Researcher: What surface does the binder cover on this target, a bacterial phage head-tail adaptor? The binder is a nanobody, and both chains are numbered sequentially from their first residue, not by an antibody scheme.

Target sequence: MQHAFERAVSCLFARLGVHGTYRLADGREIATRFISKQADVVEAFGESRLALATHRFDVLASTVPTPRDGERFTVNGQTYQVVGEPLADRDRLIWTLTGAPV

Starting nanobody: QVQLQESGGGLVQAGGSLRLSCAASERLSDDDNVGWFRQAPGREREFLAQIIIYYNFPYYAESVKDRTTISRDNAKNTVYLEMNNLNADDTGIYFCAAARRIGFLNDERADYWGQGTQVTVSS

Predicted complex (target, then binder):
């Protein structure tokens, strides 16, 4: 039986996500959806100019279960490298990635 | 600590509509999820709808989705519930709840609860 909390997050990505690819360390590429967060969060942080040079993206943990620092992903024709440790949400349904353009 | 305050309850005629407000005492964060629940006398509290603040993305219980709308104003501190075509089974106490979670809310996963507002549907 599908759980409502998993369905809510899946619906979110189906509606708001943008197609891209995530490249694992072993070379496999995963086609999945990303949601960008950079526009509003950067202004709210206020304490670091680094946030202005990087971008934040959400990706489903069900499709990319173990993202890692240094891996790459492509969204809208732009490739990013994951910077730092990806952050899981409280329920481990989503990873938030900080990406630097490469 | 966030405090939630519901308003807009009261007596409504069958076939009518309700519009409830949930005001938060502090600015809600991007990761906050705000939901509405109701409890009829003698029944367990029932999930109705939730909205994830950052994404402005609503999610509804199947039983009410065809007549229910959850929304927020652009100031991000108030969440609304509208429900149409009310009947006697919609009578109960309506609660606002919030959590720093992006998944589904329920009693065990909510961090904050409002005091509730009574809605009574008369014939």
């Amino acid at each position: 039986m599908q759980h409502a909390f998993e369905r809510a997050v899946s619906c979110l990505f189906a509606r708001l996500g943008v197609h891209g690819t995530y490249r694992l360390a072993d070379g496999r590429e995963i086609a999945t959806r990303f949601i960008s967060k950079q526009a509003d969060v950067v202004e709210a942080f206020g304490e670091s100019r680094l946030a202005l040079a990087t971008h934040r993206f959400d990706v489903l943990a069900s499709t990319v279960p173990t993202p890692r620092d240094g891996e790459r992903f492509t969204v809208n024709g732009q490739t990013y490298q994951v910077v730092g440790e990806p952050l899981a949400d409280r329920d481990r349904l989503i990873w938030t990635l900080t990406g630097a353009p490469v | 600590q966030v405090q939630l305050q519901e308003s807009g309850g009261g007596l409504v005629q069958a076939g009518g509509s309700l519009r409830l407000s949930c005001a938060a005492s502090e600015r809600l964060s991007d990761d906050d999820n705000v939901g509405w629940f109701r409890q009829a006398p003698g029944r367990e509290r029932e999930f109705l709808a939730q909205i994830i603040i950052y994404y402005n993305f609503p999610y509804y219980a199947e039983s009410v989705k065809d007549r229910t709308t959850i929304s927020r104003d652009n100031a991000k501190n108030t969440v609304y519930l509208e429900m149409n075509n009310l009947n006697a089974d919609d009578t109960g106490i309506y609660f606002c709840a919030a959590a720093r979670r992006i998944g589904f809310l329920n009693d065990e996963r909510a961090d904050y609860w409002g005091q509730g507002t009574q809605v009574t549907v008369s014939s």

Modeller: It covers a mostly greasy helical face, including the target's A4, F5, A8 and L12, with I35 and I94 on nearby strands. Around that lies a charged rim: K37, D58, D89, R90 and D91. In the starting design, CDR2 lays Y55, F57 and Y59 on the greasy part, while CDR3 brings charged residues to R90 and D91. The structures and the rankings are both computed, and no experiment stands behind either, so whether any of these designs binds is unknown.

Researcher: The first round makes two mutations in the binder, F to L at position 57 in CDR2 and F to E at position 104 in CDR3. F57 lies on the target's C11, L12, R15 and L16, and F104 on its A4 and F5. What happens?

Modeller: The double mutant ranks lower, so the starting design remains the incumbent. The model can't place either new side chain reliably, which leaves no new contacts to compare. A likely factor is the charge that E brings to a spot where an aromatic ring met A4 and F5, but the pair doesn't separate the two mutations.

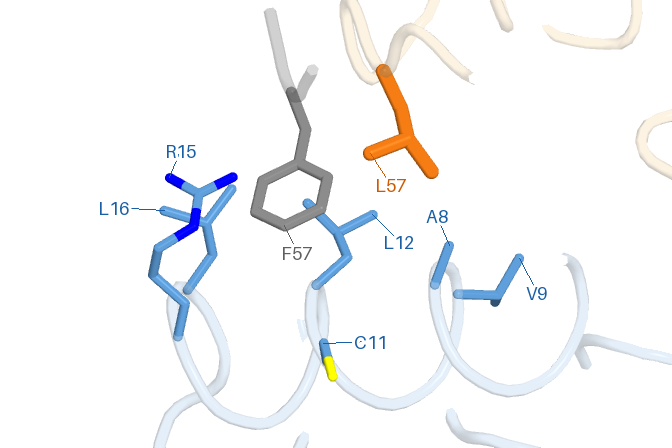
Binder position 57 with the old F in gray, the new L in orange, and the target's A8, V9, C11, L12, R15 and L16 in blue. Only one of the repeated predictions is pictured each time, with dashes for its possible hydrogen bonds; the discussion ignores those that don't recur across predictions.

Researcher: Next, I to L at position 52 in CDR2, together with D to E at position 111 in CDR3. I52 only grazes the target's L12, while D111 forms a salt bridge with its R90. Does the pair help?

Modeller: It ranks higher, and both mutations carry forward in the new incumbent. Oddly, neither new side chain keeps a lasting contact with the target, and the R90 bridge is gone. The pose shifts: Y54 now hydrogen-bonds to the backbone of the target's S36, Y59 to that of M1, and F57 reaches A8 while leaving C11 and L16. R101 loses its salt bridge with D91. These mixed changes don't clearly explain the gain, and neither mutation can claim it.

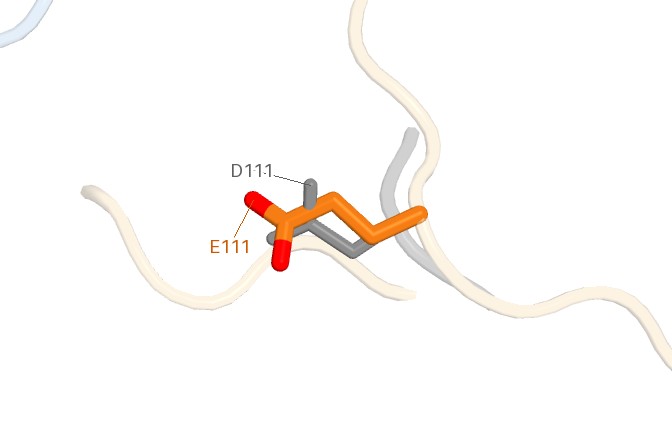
Binder position 111 with D replaced by E, the old binder laid onto the new pose.

Researcher: Now a single mutation, R to K at position 109 in CDR3. R109 lies against the target's R90, a like charge, and pairs with D91. Does K serve as well?

Modeller: The mutant ranks lower, and the incumbent stays. K109 still lies against R90 and still bridges to D91, so its own contacts hardly explain the drop. The differences are nearby: I102 loses its packing on the target's D89 and a backbone-to-backbone hydrogen bond with R90, while Q50 gains contact with F5. The losses at I102 may outweigh that gain.

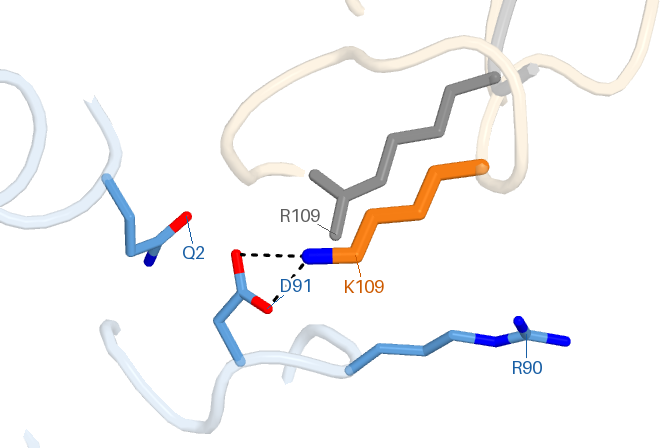
Binder position 109 with R replaced by K, beside the target's Q2, R90 and D91.

Researcher: What about two mutations in CDR2, Y to V at position 55 and F to V at position 57? Y55 covers the target's L12, L16 and I35 and hydrogen-bonds to D58. F57 sits on A8 and L12.

Modeller: Lower again, with the incumbent unchanged. V55 merely grazes A8 and L12, V57 rests on F5 and A8, and the whole pose is different. V is smaller than either aromatic residue and has no hydroxyl to replace Y55's bond to D58, which probably contributes. The pair leaves each share unknown.

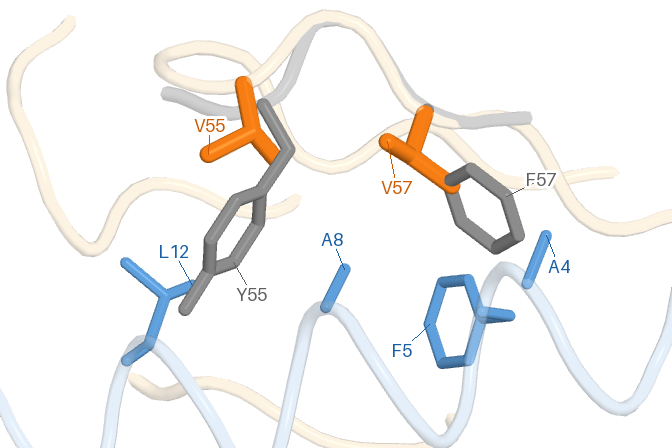
Binder positions 55 and 57 with V replacing Y and F, the old binder laid onto the new pose, near the target's A4, F5, A8 and L12.

Researcher: Next door, Y54 hydrogen-bonds to the backbone of the target's S36 and packs against K37. The mutation is Y to R at position 54. Isn't a positive charge beside K37 a risk?

Modeller: It ranks higher despite that neighbor, and R54 joins the incumbent. R54 does sit near K37, but it also forms a salt bridge with the target's D58 and a hydrogen bond with T96. The opposite charge on D58 plausibly pays for the like charge nearby. The pose shifts too: D30 takes over from D31 in bridging to K37, and Q50 and L52 both reach F5. In exchange, R101 and I102 lose hydrogen bonds to the target's A88 and R90.

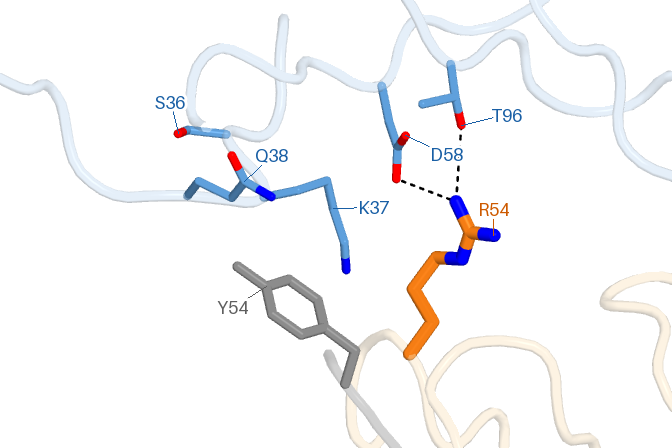
Binder position 54 with Y replaced by R, beside the target's S36, K37, Q38, D58 and T96.

Researcher: R to K at position 109 returns, now alongside I to L at position 102. I102 packs on the target's D89 and I94, and R109 bonds to Q2 and D91. How does this pair do?

Modeller: This one ranks higher, and both mutations carry forward. L102 keeps the contacts with D89 and I94. K109 keeps the D91 salt bridge but gives up Q2. F57 picks up the target's V9, while R100 loses a backbone hydrogen bond to R90. The contacts don't account for the gain. K109 ranked lower alone in an earlier incumbent, so its effect may depend on its surroundings, and L102 can't be given sole credit.

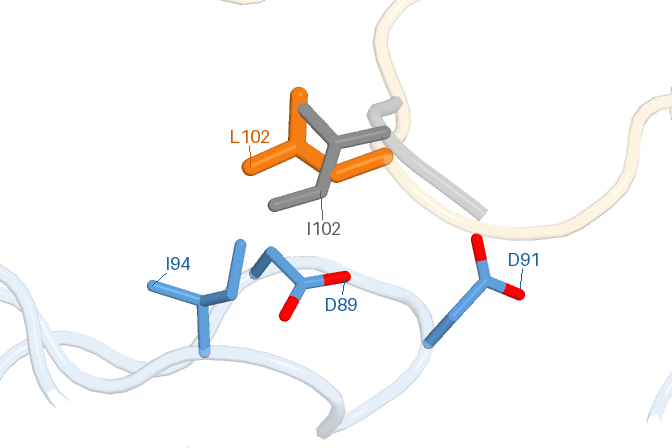
Binder position 102 with I replaced by L, beside the target's D89, D91 and I94.

Researcher: Then I to L at position 53 in CDR2, with E to D at position 111 in CDR3. In this incumbent I53 has no lasting contact with the target, and E111 bridges to R90. Does the shorter acid matter?

Modeller: The ranking is level, so the incumbent stays as it is. L53 also lacks a lasting contact, and D111 makes the same salt bridge with R90. Either acid supplies the negative charge, which may be why so little changes.

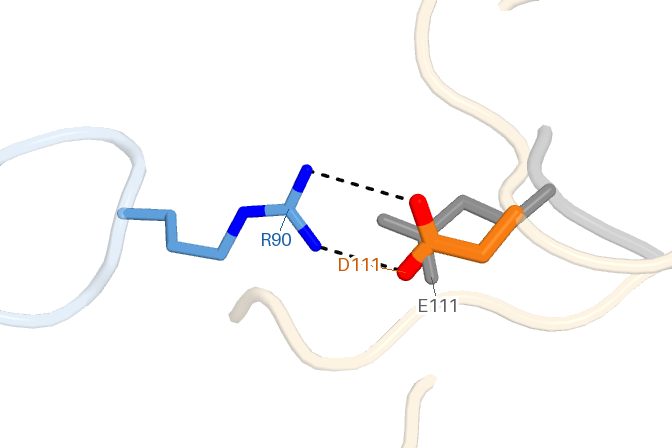
Binder position 111 with E replaced by D, beside the target's R90.

Researcher: Consider Y to R at position 59 in CDR2 and R to K at position 100 in CDR3. Y59 lies across the target's M1, A4, F5 and A8; R100 only grazes R90.

Modeller: The pair ranks far lower and is dropped. R59 keeps A8 alone, whereas K100 grazes R90 just as R100 did. L52 also loses F5, and Y55 loses F13 and I94. A charged chain probably suits this nonpolar patch less well than an aromatic ring. The contacts point to position 59, though the pair doesn't isolate it.

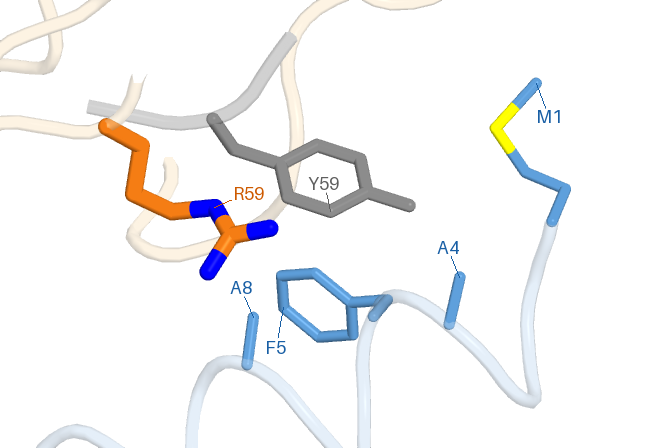
Binder position 59 with Y replaced by R, beside the target's M1, A4, F5 and A8.

Researcher: Can position 54 go back? The mutation is R to Y, removing the residue that pairs with the target's D58 and T96.

Modeller: It ranks far lower, so R54 stays. Y54 returns to K37 and to the backbones of S36 and K37, but gives up D58 and T96. D31 gains salt bridges with the target's K37 and R56, yet L52 loses F5 and Y55 loses F13 and I94. Y has no charge to pair with D58, a likely part of the cost.

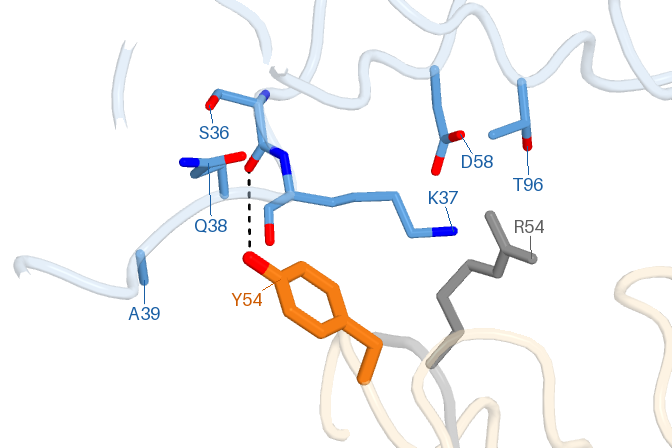
Binder position 54 with R replaced by Y, beside the target's S36, K37, Q38, A39, D58 and T96.

Researcher: What about CDR1, with N to S at position 33? N33 makes no lasting contact with the target.

Modeller: The mutant ranks level, and the incumbent is kept. S33 makes no lasting contact either. L102 loses its packing on the target's I94, but the ranking barely registers it. A small polar swap away from the interface probably has little to disturb.

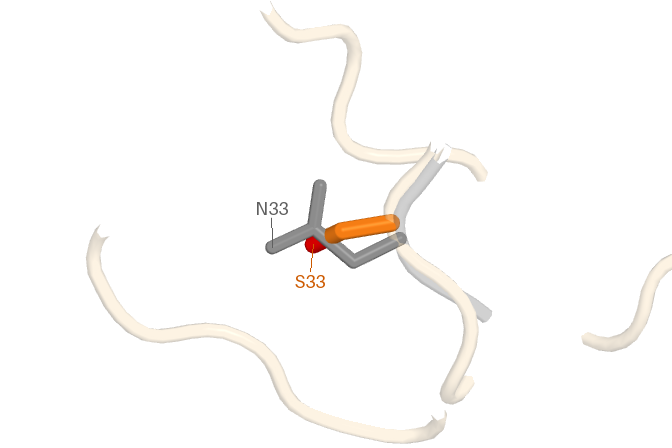
Binder position 33 in CDR1 with N replaced by S.

Researcher: And A to V at position 110 in CDR3, another residue without a lasting target contact?

Modeller: Level once more, with no change to the incumbent. V110 doesn't engage the target either, so the added bulk seems to be tolerated without being useful.

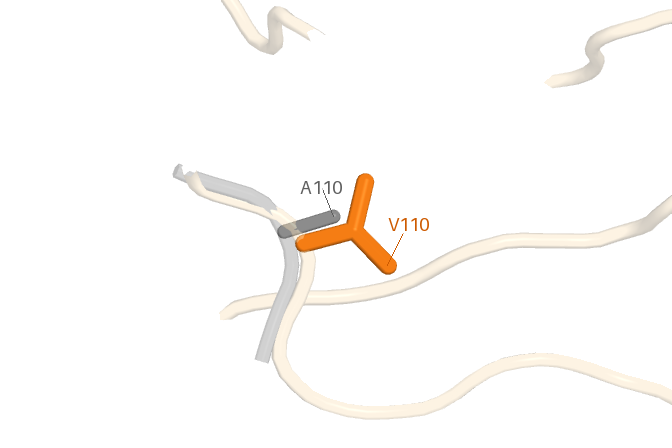
Binder position 110 in CDR3 with A replaced by V.

Researcher: Now two CDR3 mutations, L to G at position 102 and K to R at position 109. L102 covers the target's D89 and I94, and K109 pairs with D91.

Modeller: Together they rank far lower, and the incumbent holds. G102 just grazes R90, while R109 keeps the D91 bridge and also lies on R90. Elsewhere, L52 loses F5, Y55 loses F13, and R54 loses its bond to T96. G has no side chain to cover I94, which probably hurts, but the two mutations aren't separated.

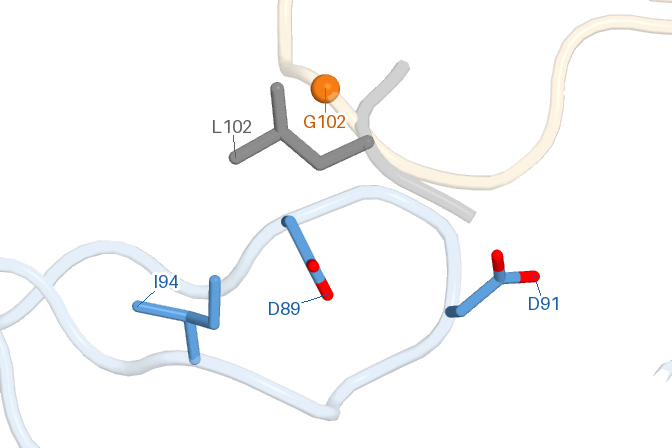
Binder position 102 with L replaced by G, beside the target's D89, D91 and I94.

Researcher: I to L at position 53 comes up again, this time alone. Does it show anything the earlier pair hid?

Modeller: No: it ranks level, and the incumbent stays. Neither I53 nor L53 has a lasting contact with the target. The two are similar in size and equally nonpolar, so a flat result is unsurprising.

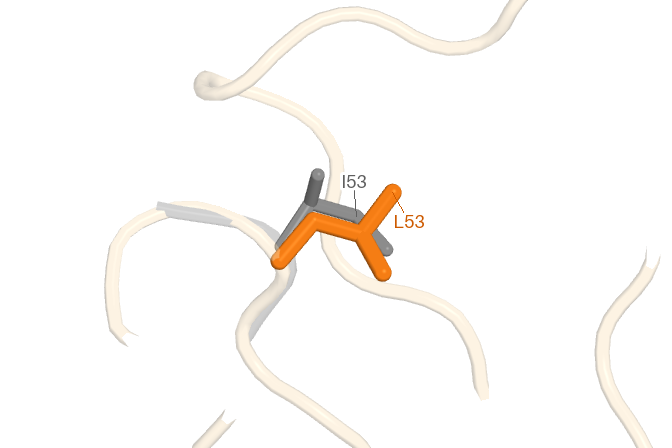
Binder position 53 in CDR2 with I replaced by L.

Researcher: Next, Y to E at position 55 and Y to R at position 59, both in CDR2. Y55 covers the target's L12, F13, I35 and I94 and bonds to D58, while Y59 covers M1, A4, F5 and A8.

Modeller: This pair ranks far lower and isn't adopted. The model places neither new side chain reliably, so there are no new contacts to read. Replacing two aromatic residues with charged ones over a largely nonpolar surface is the probable problem, with the shares unresolved.

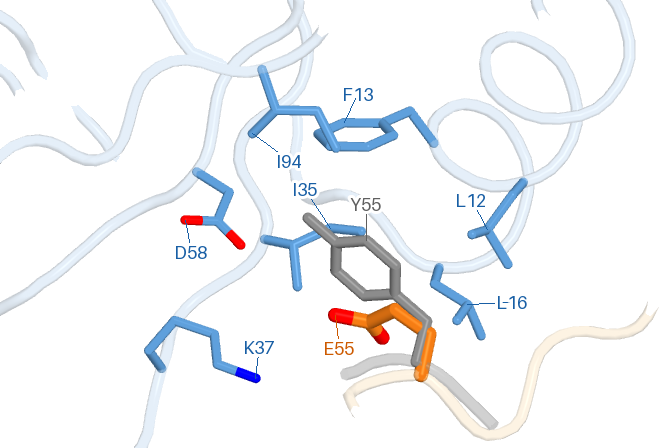
Binder position 55 with Y replaced by E, laid onto the earlier design's pose, near the target's L12, F13, L16, I35, K37, D58 and I94.

Researcher: In CDR1, D to Y at position 32 swaps an acid for an aromatic residue. D32 has no lasting contact with the target. Is it a free position?

Modeller: Not entirely, since the mutant ranks lower and D32 stays. Y32 doesn't engage the target either. The changes lie elsewhere: Q50 loses F5, Y55 loses F13, F57 loses V9, and R54 comes close to the target's R56, a like charge. Those shifts fit the drop, but the contacts don't show how position 32 causes them.

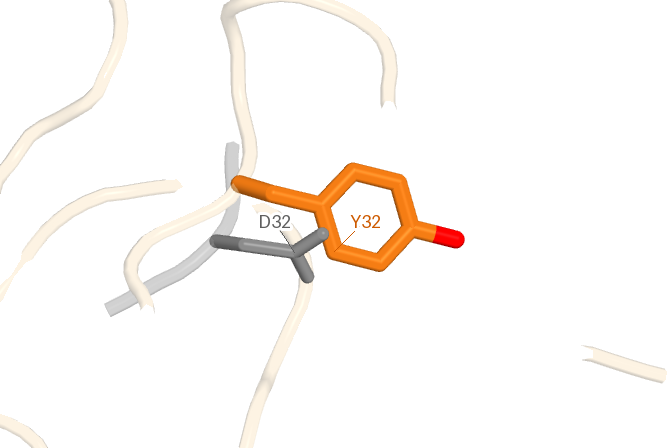
Binder position 32 in CDR1 with D replaced by Y.

Researcher: Two neighbors in CDR3 change next, G to Y at position 103 and F to D at position 104. The backbone of G103 hydrogen-bonds to the target's D91, and F104 packs on M1, Q2 and F5.

Modeller: They rank far lower, leaving the incumbent in place. Y103 lies on R90 but loses the D91 bond, and D104 keeps only F5. Y55, F57 and R101 also lose packing on F13, V9 and D91. A small, charged D probably covers this patch less well than F, though G103Y may add its own cost.

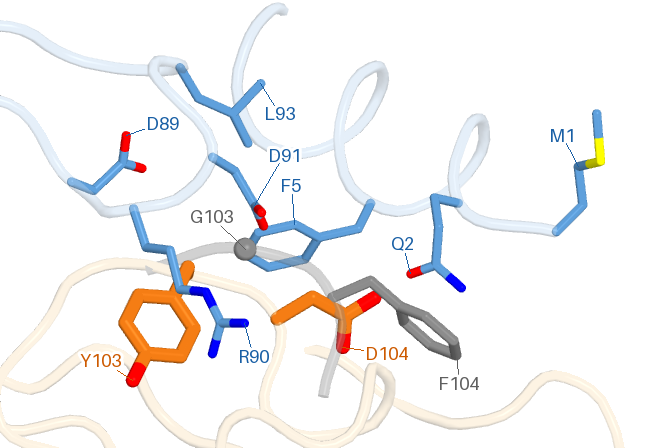
Binder positions 103 and 104 with Y replacing G and D replacing F, beside the target's M1, Q2, F5, D89, R90, D91 and L93.

Researcher: Then take F to D at position 104 by itself, with G103 intact. What remains of the effect?

Modeller: It still ranks lower, so F104 stays. D104 again keeps F5 but loses M1 and Q2, while Q50, Y55 and F57 lose F5, I94 and V9. This isolates a cost at position 104, consistent with losing a large aromatic side chain. The drop is less severe than the pair's, which hints that G103Y does harm too.

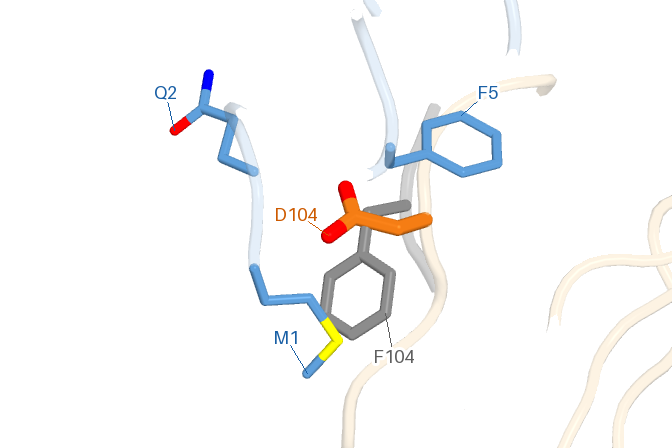
Binder position 104 with F replaced by D, beside the target's M1, Q2 and F5.

Researcher: What if position 55 stays greasy but not aromatic? The mutations are Y to L at position 55 and G to A at position 103.

Modeller: The pair ranks far lower, and the incumbent survives. L55 keeps L12 but loses F13, I35, I94 and the bond to D58. A103 packs on D91 without the backbone hydrogen bond. L is greasy but lacks Y's ring and hydroxyl, a plausible reason, though A103 shares the round.

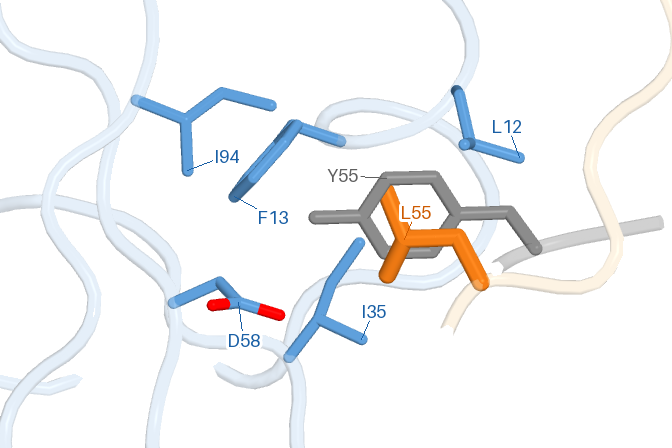
Binder position 55 with Y replaced by L, beside the target's L12, F13, I35, D58 and I94.

Researcher: If aromatic residues do well on this face, consider Q to Y at position 50 in CDR2. Q50 already touches the target's F5.

Modeller: It ranks far lower, and Q50 stays. Y50 does gain A4 while keeping F5, but the pose shifts, and Y55, F57 and R101 lose packing on F13, V9 and D91. The larger side chain may push its neighbors out of place.

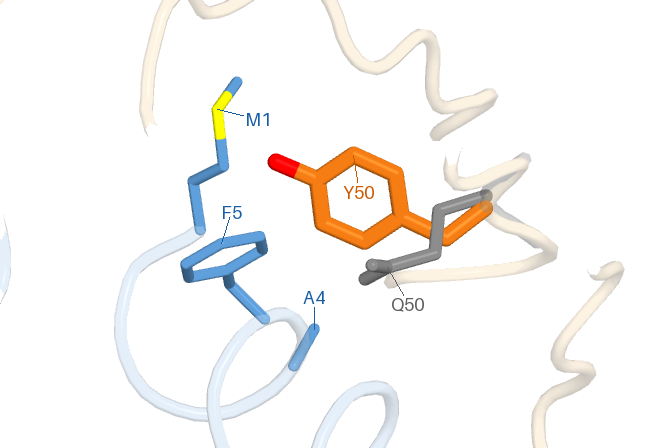
Binder position 50 with Q replaced by Y, the old binder laid onto the new pose, beside the target's M1, A4 and F5.

Researcher: So which design stands at the end, and how does it compare with the start?

Modeller: The best is the incumbent from the I102L and R109K round. It carries I52L, Y54R, I102L, R109K and D111E, and it ranks far higher than the starting design.

Final nanobody: QVQLQESGGGLVQAGGSLRLSCAASERLSDDDNVGWFRQAPGREREFLAQILIRYNFPYYAESVKDRTTISRDNAKNTVYLEMNNLNADDTGIYFCAAARRLGFLNDEKAEYWGQGTQVTVSS

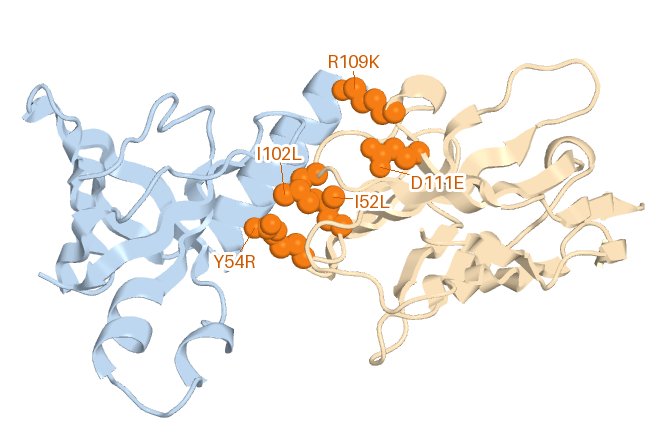
The whole final complex, with the target in pale blue, the binder in pale orange, and the side chains that differ from the start as orange spheres.

Researcher: What does this target want from a binder?

Modeller: The predictions favor large aromatic side chains over the greasy helical face. F104 has the clearest support, since F to D ranks lower even alone. Y55 and Y59 look important too, with Y55 adding a hydrogen bond to the target's D58, but every test of them came in a pair. So did those of F57, where the case is weaker. Aromatic bulk isn't welcome everywhere, though: position 50 favors Q over Y.

On the rim, position 54 favors a positive charge facing the target's D58, and R beats Y there in both directions. Position 109 wants a positive charge for D91, with the choice between K and R unsettled. Position 111 takes either acid opposite R90. At 102, a greasy side chain over I94 looks better than G, and at 103, G's backbone bond to D91 seems worth keeping, though neither was tested alone.

The things to avoid are charge on the greasy face, lost bulk where the aromatic residues sit, and extra bulk that shifts the pose. Positions 33, 53 and 110 tolerate the small changes tried, but D32 shows that a residue without a target contact can still matter.